The binder covered a surface of a type II toxin-antitoxin system RelE/ParE family toxin formed by one strand and the neighboring helices, where exposed hydrophobic side chains lay beside several acidic ones. Nothing was measured in a laboratory: every structure and every outcome came from computation.

Target sequence: MARAPGAATHGAVSMWRWEIIEDAARDLGDIWDYVYSYSGDEGYADTPLDSLEKLFDTICRNPYAHAVYQFPRGYTPLHEYRSANYGRYKAFYRTDKEREVVLIYRVRHIVSDFTRAAL

Starting binder, a 92-residue minibinder: MARSPREEIDRLFDELEARLLRSGGRGAGYYVFQIPQDIEEVLRRAGDRDRREAAARLLRRLDELARELRDPPPFVARRLEKFRRRLEEILA

Backbone model:
């Protein structure tokens, strides 16, 4: 067993980290491309993604703080998902406690039909 | 087996590079979003000298990678530019 570091004040805190799956990464790219397509401004297009990254960081500080998402009756999702909102977007995620990872599965516009998101 | 911060950073950048060059940046959204965050976390924990040295090394590798990519998707190009600017801030 390795000896603990000599100073208890190293400042590092064991935190969950987030990962995105390929579908979520595609969603983020689509959001960026959409905003860029009408704005012509890379910085403006960055803004929702920067905010979503902050949301993911916040989720990692307390992965179980957000409610389990309740899908409409008659739809059975592939997994149990928690969700968190940023503006008009909802991020769907799961937790992997053994790895201490938040897995971001999709990021969808809140008016979209989530049953068509392959969740 | 723990790796040094330098070895961990190099491993992460190798993965980013391999994925981007394999696909020309298509389908690489995960890697341009996630790997810079992972590298920045390692840099945040490093001492100032090591962090600056790694940032300088990473900037050279990132410039080489940018020259090798051929017409990457605008999103990918933008994420790499943001990563570059974050590394430059470390050296400022």
């Amino acid at each position: 067993m390795a000896r603990a570091p000599g100073a208890a004040t190293h400042g590092a805190v064991s935190m969950w980290r987030w990962e995105i799956i390929e579908d979520a990464a595609r969603d983020l790219g689509d959001i960026w491309d959409y905003v860029y397509s009408y704005s012509g401004d890379e910085g403006y297009a960055d803004t929702p993604l920067d905010s979503l990254e902050k949301l993911f960081d916040t989720i990692c500080r307390n992965p179980y703080a957000h409610a389990v998402y309740q899908f409409p009756r008659g739809y059975t999702p592939l997994h149990e998902y928690r969700s968190a909102n940023y503006g008009r977007y909802k991020a769907f995620y799961r937790t992997d406690k053994e790895r201490e990872v938040v897995l971001i599965y999709r990021v969808r516009h809140i008016v979209s039909d989530f049953t068509r998101a392959a969740l | 087996m723990a790796r040094s911060p330098r070895e961990e950073i190099d491993r992460l950048f190798d993965e980013l590079e391999a994925r981007l060059l394999r696909s020309g940046g298509r389908g690489a959204g995960y890697y341009v979003f996630q790997i810079p965050q992972d590298i920045e976390e390692v840099l945040r924990r490093a001492g100032d000298r090591d962090r600056r040295e790694a940032a300088a090394r990473l900037l050279r590798r990132l410039d080489e990678l940018a020259r090798e990519l051929r017409d990457p998707p605008p999103f990918v190009a933008r994420r790499l530019e943001k990563f570059r600017r974050r590394l430059e801030e470390i050296l400022a």

Binder helix 2 lay against the target's strand, around Trp18 and Ile20, while helix 4 crossed the target's helices near Trp32. Each candidate was built from, and compared with, the best design so far, the incumbent. Substituted residues always belong to the binder, and their contact partners to the target.

## Candidate 1

Proline stood in place of Asp38, which had paired with Arg17, and aspartate in place of Arg78, which had rested on Trp32 and formed salt bridges with Glu42 and Asp46. The candidate ranked worse. Asp78 brought like charge near both acids, Pro38 held no contact, and the binder shifted, pulling its Phe33 off Trp18, Ile20 and Leu28. Charge repulsion or a proline-distorted helix could have been responsible.

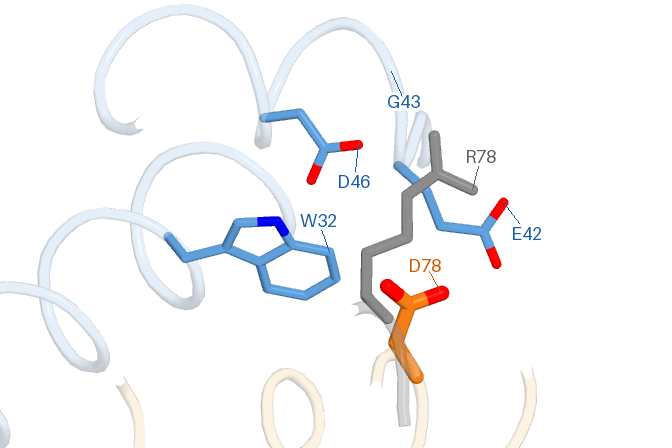
Aspartate in place of Arg78 near target Trp32, Glu42 and Asp46, with the old side chain gray, the new one orange and target residues blue. Each close-up shows one of several predicted models, with close polar atoms joined by dashes; the text follows the consensus of the predictions, so the two can differ.

## Candidate 2

Helix 2 received aspartate in place of Gly29, which had only grazed Ile20 and Ala25, and phenylalanine in place of Tyr30, which had leaned on Ile20. Predicted binding was far stronger, and this became the incumbent. Asp29 lay against Ala25 and Arg26, while Phe30 covered Ile20, Glu22 and Ala25. Broader packing and a helix steadied by losing glycine were plausible reasons, although neither substitution was tested alone.

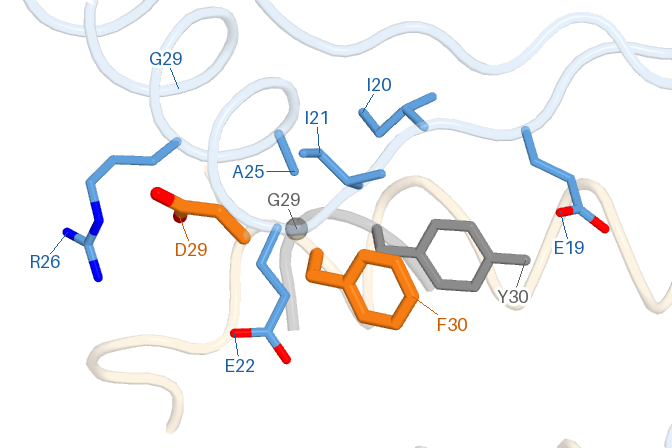
Aspartate in place of Gly29 and phenylalanine in place of Tyr30, with target Ile20, Glu22, Ala25 and Arg26.

## Candidate 3

This candidate carried phenylalanine in place of Arg45, which had brushed the target's N-terminal segment, and serine in place of the doubly salt-bridged Arg78. It ranked far worse. Phe45 found no lasting partner; Ser78 still met Trp32 and hydrogen-bonded to Asp46. Losing both salt bridges was the likelier cause, since Arg45 had been peripheral.

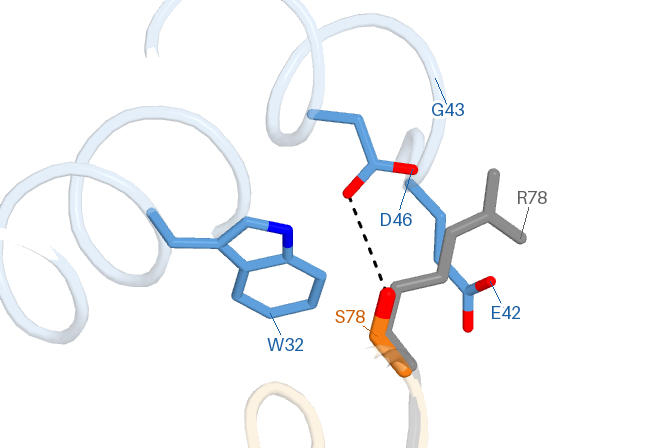
Serine in place of Arg78, with target Trp32, Glu42 and Asp46.

## Candidate 4

Isoleucine was put in place of Phe33, which had contacted Trp18, Ile20, Leu28 and Glu53, and asparagine in place of Gln37, which had touched Trp18 and hydrogen-bonded to Glu53. The pair was computed to be favorable and was carried forward in a new incumbent. Ile33 kept the three hydrophobic partners and added Ala25, while Asn37 retained only Trp18. The smaller side chains may together have seated the helix more snugly.

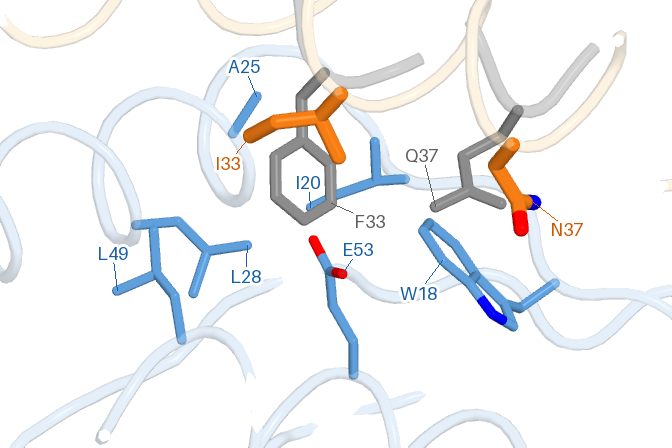
Isoleucine in place of Phe33 and asparagine in place of Gln37, with target Trp18, Ile20, Ala25, Leu28 and Glu53.

## Candidate 5

Histidine in place of Phe75, which had nestled against Gly29, Trp32 and Leu49, accompanied glutamate in place of Arg78, the partner of Glu42 and Asp46. The candidate was predicted to bind far worse, and no reliable complex emerged. A polar ring at a hydrophobic site and an acid among acids were both plausible liabilities.

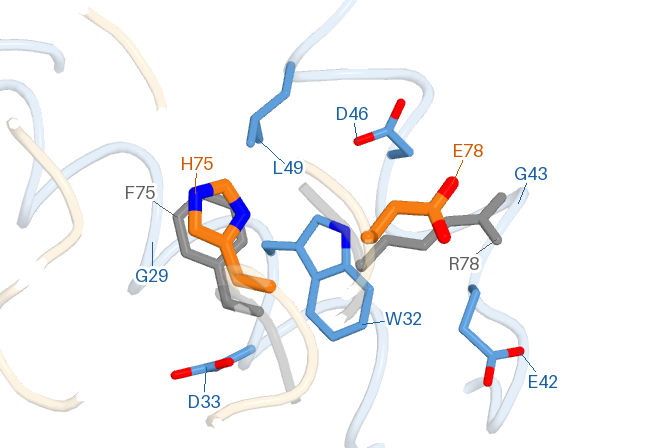
Histidine in place of Phe75 and glutamate in place of Arg78, with target Trp32, Glu42, Asp46 and Leu49.

## Candidate 6

Here tryptophan stood in place of Phe75, beside Trp32 and Leu49, and alanine in place of Lys82, which had formed a salt bridge with Asp50. The result was far inferior by the score. The binder docked differently, with Trp75 against Arg106 and Ala82 unengaged. The larger ring may not have fitted the original site, though a charge pair was also lost.

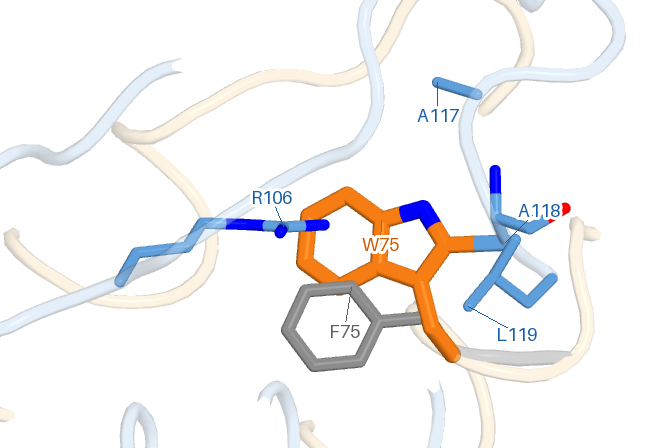
Tryptophan in place of Phe75, with target Arg106 and Leu119 and the old binder laid onto the new pose.

## Candidate 7

The substitutions were alanine in place of Arg22, a helix 1 residue with no regular partner, and glutamate in place of Asp29, which had touched Ala25 and Arg26. The ranking was essentially unchanged, and the incumbent stayed. Ala22 remained unengaged and Glu29 kept both contacts, suggesting that either acid suited this position.

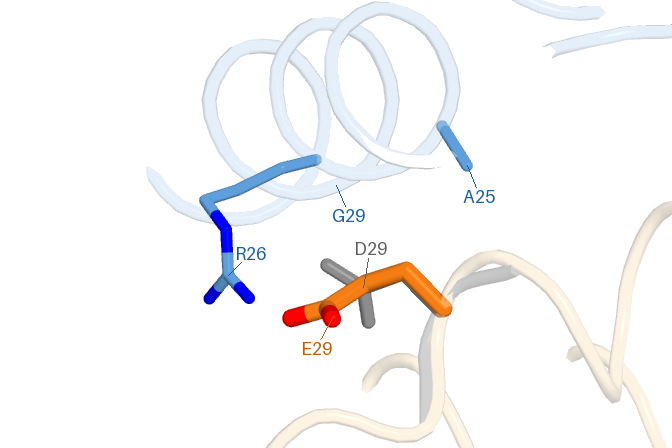
Glutamate in place of Asp29, with target Ala25 and Arg26 and the old binder laid onto the new pose.

## Candidate 8

Alanine was introduced in place of Ile33, which had sat among Trp18, Ile20, Ala25 and Leu28, and tryptophan in place of the salt-bridging Arg78. Predicted binding was far weaker, and the binder could not be placed with confidence. Alanine probably underfilled the hydrophobic patch, while tryptophan offered the acids no countercharge.

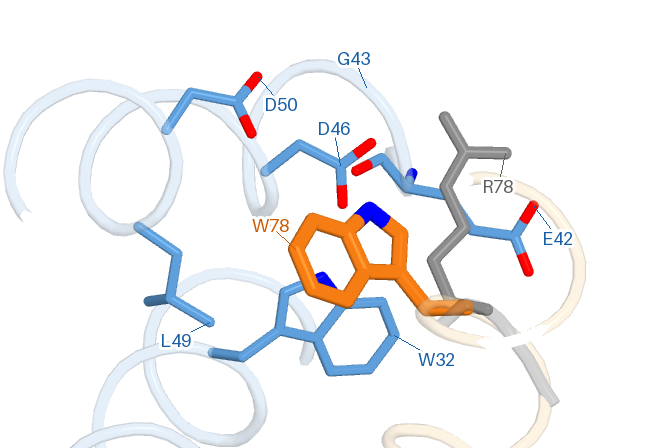
Tryptophan in place of Arg78, with target Trp32, Glu42 and Asp46 and the variant laid onto the earlier design's pose.

## Candidate 9

Phenylalanine in place of Asp29, the neighbor of Ala25 and Arg26, was combined with serine in place of Arg78, which had bridged Glu42 and Asp46. This ranked worse. Phe29 moved onto the target's Gly29, and Ser78 again touched Trp32 and hydrogen-bonded to Asp46. The binder's Arg79 gained salt bridges with Asp46 and Asp50, perhaps partly offsetting the missing arginine.

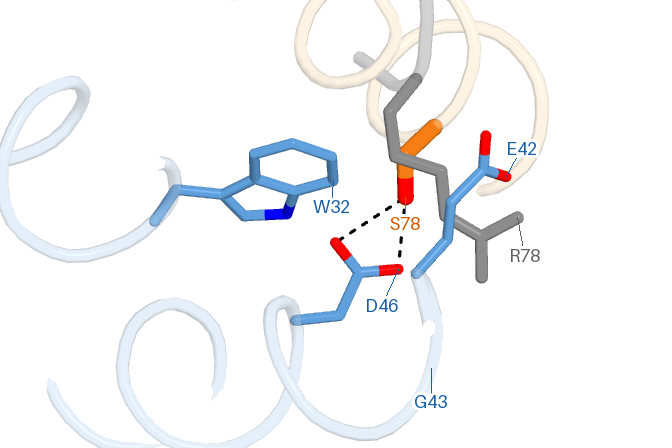
Serine in place of Arg78, shown beside target Trp32, Glu42 and Asp46.

## Candidate 10

Histidine was placed at position 38, where aspartate now only skimmed Arg17, with leucine in place of Arg78, the partner of Trp32, Glu42 and Asp46. The combination was computed to be strongly unfavorable. His38 made no stable contact, and Leu78 rested on Trp32 and Asp46. Although the binder's Lys82 picked up Asp46, nonpolar packing apparently could not replace arginine's charge.

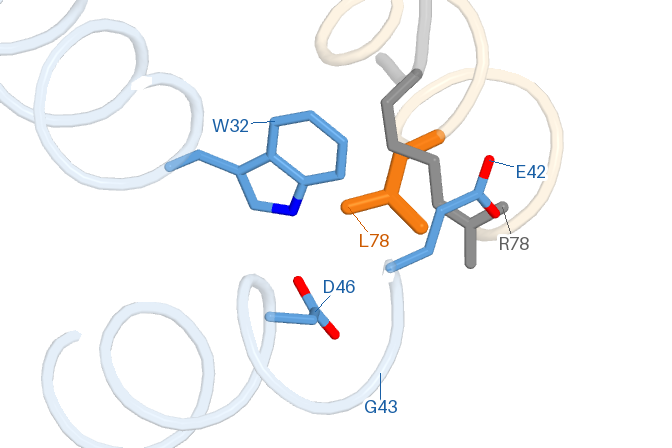
Leucine in place of Arg78, with target Trp32, Glu42 and Asp46.

## Candidate 11

Asparagine stood in place of Gln34, which had touched Glu19 and Ile20 and hydrogen-bonded to the Ile20 backbone, and lysine in place of the doubly paired Arg78. The candidate was predicted to bind worse. Asn34 kept the hydrogen bond but lost Glu19, and the binder's Asn37 left Trp18. Lys78 formed a salt bridge only with Asp46, suggesting that arginine's broad guanidinium group spanned two acids better.

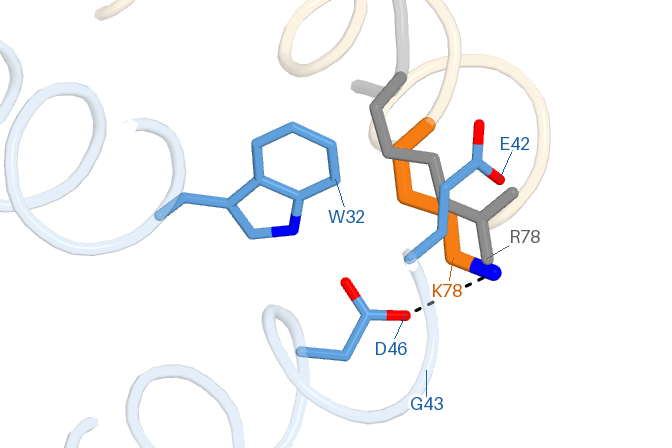
Lysine in place of Arg78, with target Trp32, Glu42 and Asp46.

## Candidate 12

Helix 4 received threonine in place of Phe75, which had covered Gly29, Trp32 and Leu49, and tyrosine in place of Arg85, which had no consistent partner. This ranked far worse and yielded no dependable docking. Threonine was probably too small and polar for the site, though an effect of Tyr85 could not be excluded.

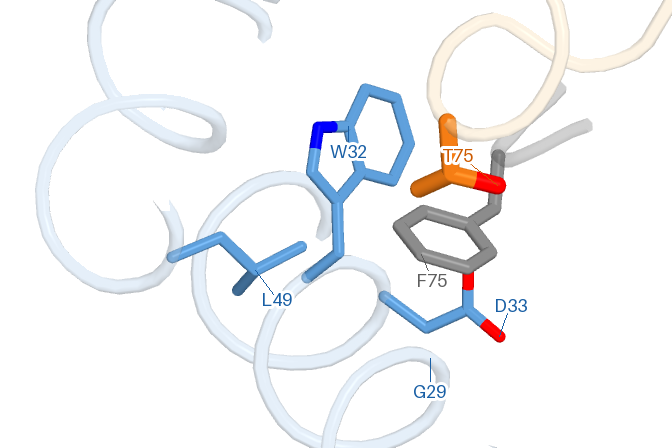
Threonine in place of Phe75, with target Gly29, Trp32 and Leu49.

## Candidate 13

Serine was put in place of Pro74, which had rested on Trp32 and Tyr36, and tyrosine in place of Arg79, which had formed a salt bridge with Glu53. Predicted binding was much weaker. Ser74 kept Trp32, lost Tyr36 and hydrogen-bonded to Glu42; Tyr79 hydrogen-bonded to Glu53. Helix 2 also lost contacts with Trp18, Arg26 and Leu28. The new hydrogen bonds seemed a poor exchange for packing and charge.

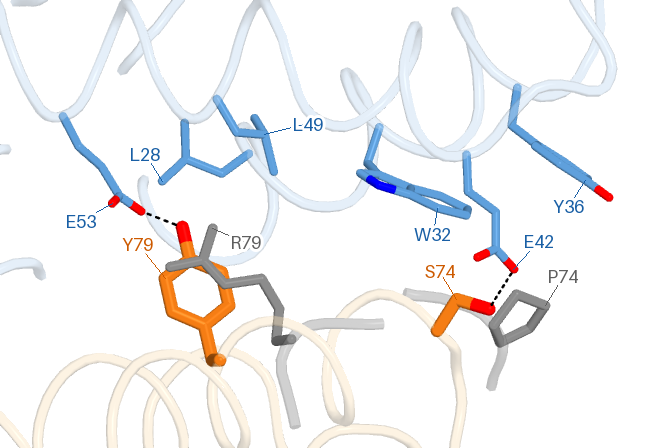
Serine in place of Pro74 and tyrosine in place of Arg79, with target Trp32, Tyr36, Glu42 and Glu53.

## Candidate 14

This candidate had aspartate in place of Asn37, which had touched Trp18, and glycine in place of Arg79, the partner of Glu53. It was far inferior by the score, and its position on the target was uncertain. Both substitutions made the binder more negative opposite an acidic surface, and glycine may also have loosened helix 4.

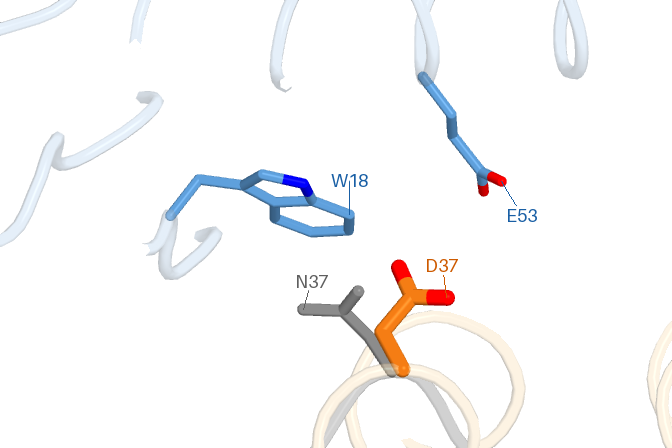
Aspartate in place of Asn37, with target Trp18 and Glu53 and the variant laid onto the earlier design's pose.

## Candidate 15

Isoleucine in place of Asn37, next to Trp18, came with glutamine in place of Arg78, between Glu42 and Asp46. The candidate ranked far worse, with no trustworthy arrangement of the chains. Neutral glutamine could not form salt bridges, but the share due to Ile37 was unknown.

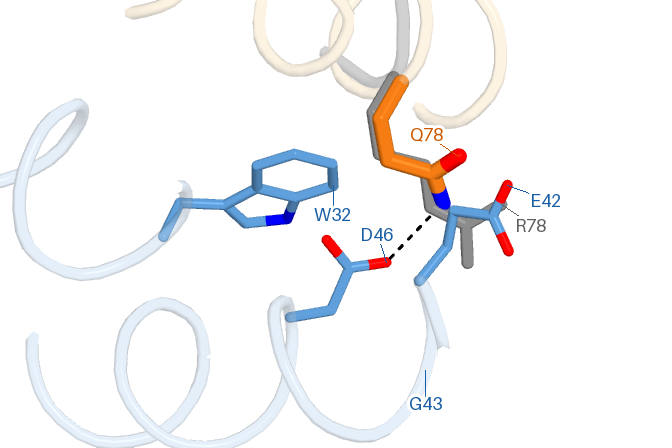
Glutamine in place of Arg78, with target Trp32, Glu42 and Asp46.

## Candidate 16

Isoleucine again stood in place of Asn37 at Trp18, now with methionine in place of Lys82, which had paired with Asp50. Predicted binding was far weaker, and the docking was unresolved. Methionine kept lysine's length without its charge, a possible cause, although branched Ile37 might also have fitted poorly.

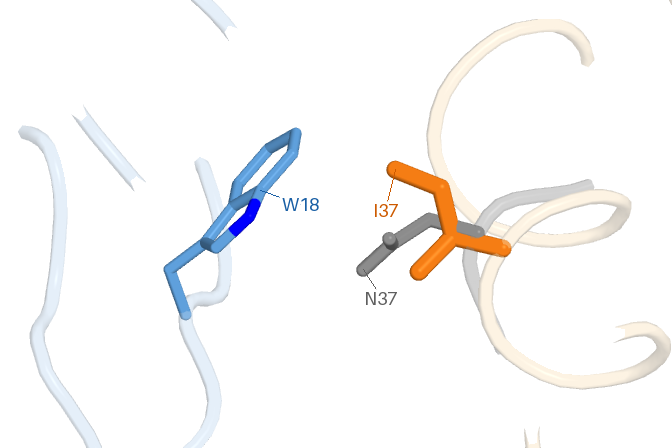
Isoleucine in place of Asn37, with target Trp18.

## Candidate 17

Histidine was introduced in place of both Phe30, which had lain on Ile20 and Glu22, and Arg79, which had paired with Glu53. The pair was computed to be highly unfavorable. His30 kept its partners, added Ile21 and hydrogen-bonded to the Ile20 backbone, while His79 hydrogen-bonded to Glu53. Contacts thus persisted, but reduced hydrophobicity and the lost salt bridge may have mattered more.

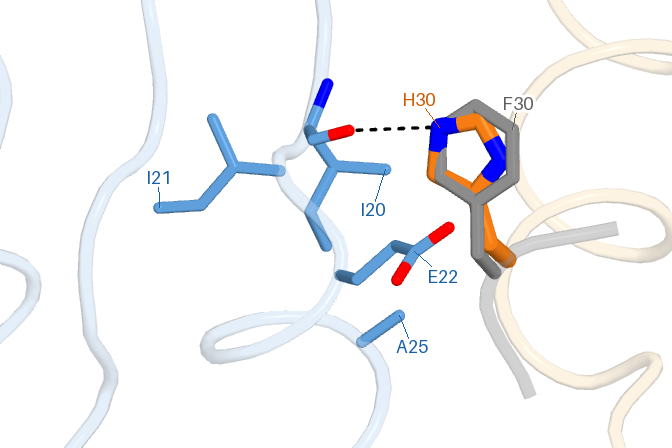
Histidine in place of Phe30, with target Ile20, Ile21 and Glu22.

## Candidate 18

Tyrosine stood in place of Phe75, against Gly29, Trp32 and Leu49, and histidine in place of Lys82, the partner of Asp50. The candidate was predicted to bind much worse. Tyr75 kept all three contacts, whereas His82 scarcely reached Asp50 and Glu53. The missing salt bridge was the visible loss, though accommodating a hydroxyl may also have been costly.

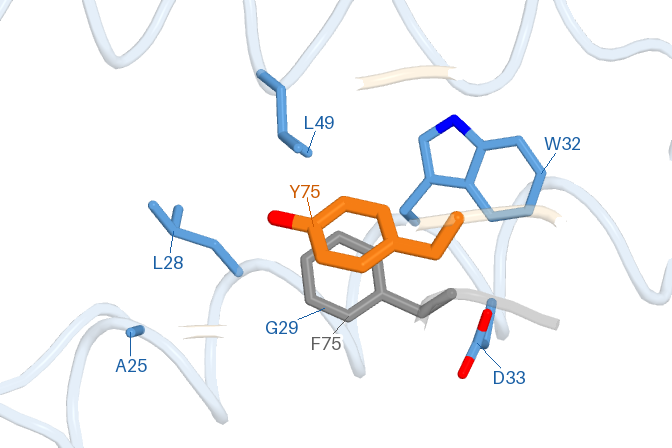
Tyrosine in place of Phe75, with target Gly29, Trp32 and Leu49.

## Candidate 19

Arginine in place of Gln34, which had hydrogen-bonded to the Ile20 backbone, was paired with glycine in place of Lys82, which had engaged Asp50. This ranked far worse and gave no credible complex. Arginine may have been too long for the strand edge, while glycine removed a charge and possibly weakened the helix.

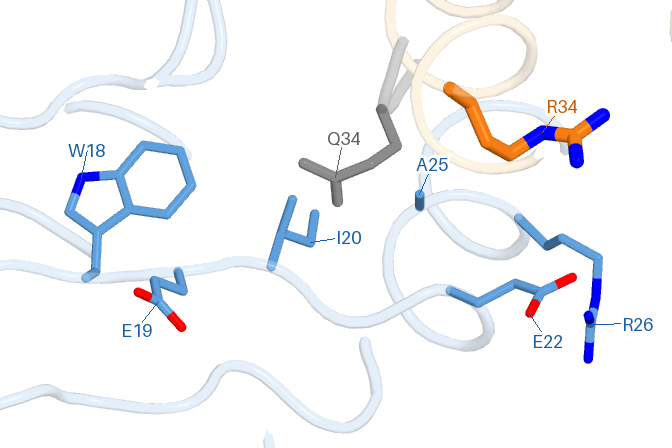
Arginine in place of Gln34, with target Glu19 and Ile20.

## What the predictions favored

The best design was candidate 4, which ranked far better than the start and had a confidently predicted interface. It carried aspartate in place of Gly29, phenylalanine in place of Tyr30, isoleucine in place of Phe33 and asparagine in place of Gln37.

Final sequence: MARSPREEIDRLFDELEARLLRSGGRGADFYVIQIPNDIEEVLRRAGDRDRREAAARLLRRLDELARELRDPPPFVARRLEKFRRRLEEILA

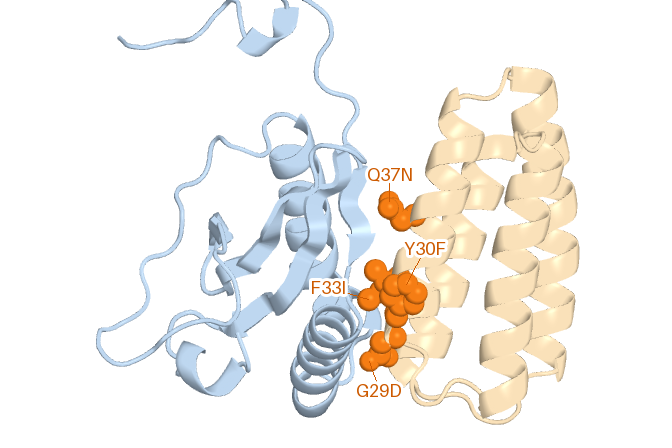
The final complex, with the target pale blue, the binder pale orange and side chains that differ from the start as orange spheres.

On binder helix 2, the predictions favored phenylalanine at 30 and isoleucine at 33 over the hydrophobic patch around target Ile20. Around them sat either acid at 29, glutamine at 34 bonding to the target's backbone, and asparagine at 37 against target Trp18.

On helix 4, they favored Pro74 and Phe75 against target Trp32, together with three positive charges: Arg78 for target Glu42 and Asp46, Arg79 for Glu53, and Lys82 for Asp50. Because substitutions came in pairs, individual preferences remained inferences. Even so, every candidate that altered one of these three basic residues ranked lower, including the one with lysine at 78. The predictions argued against neutralizing or reversing those charges, and against making position 75 smaller, larger or more polar.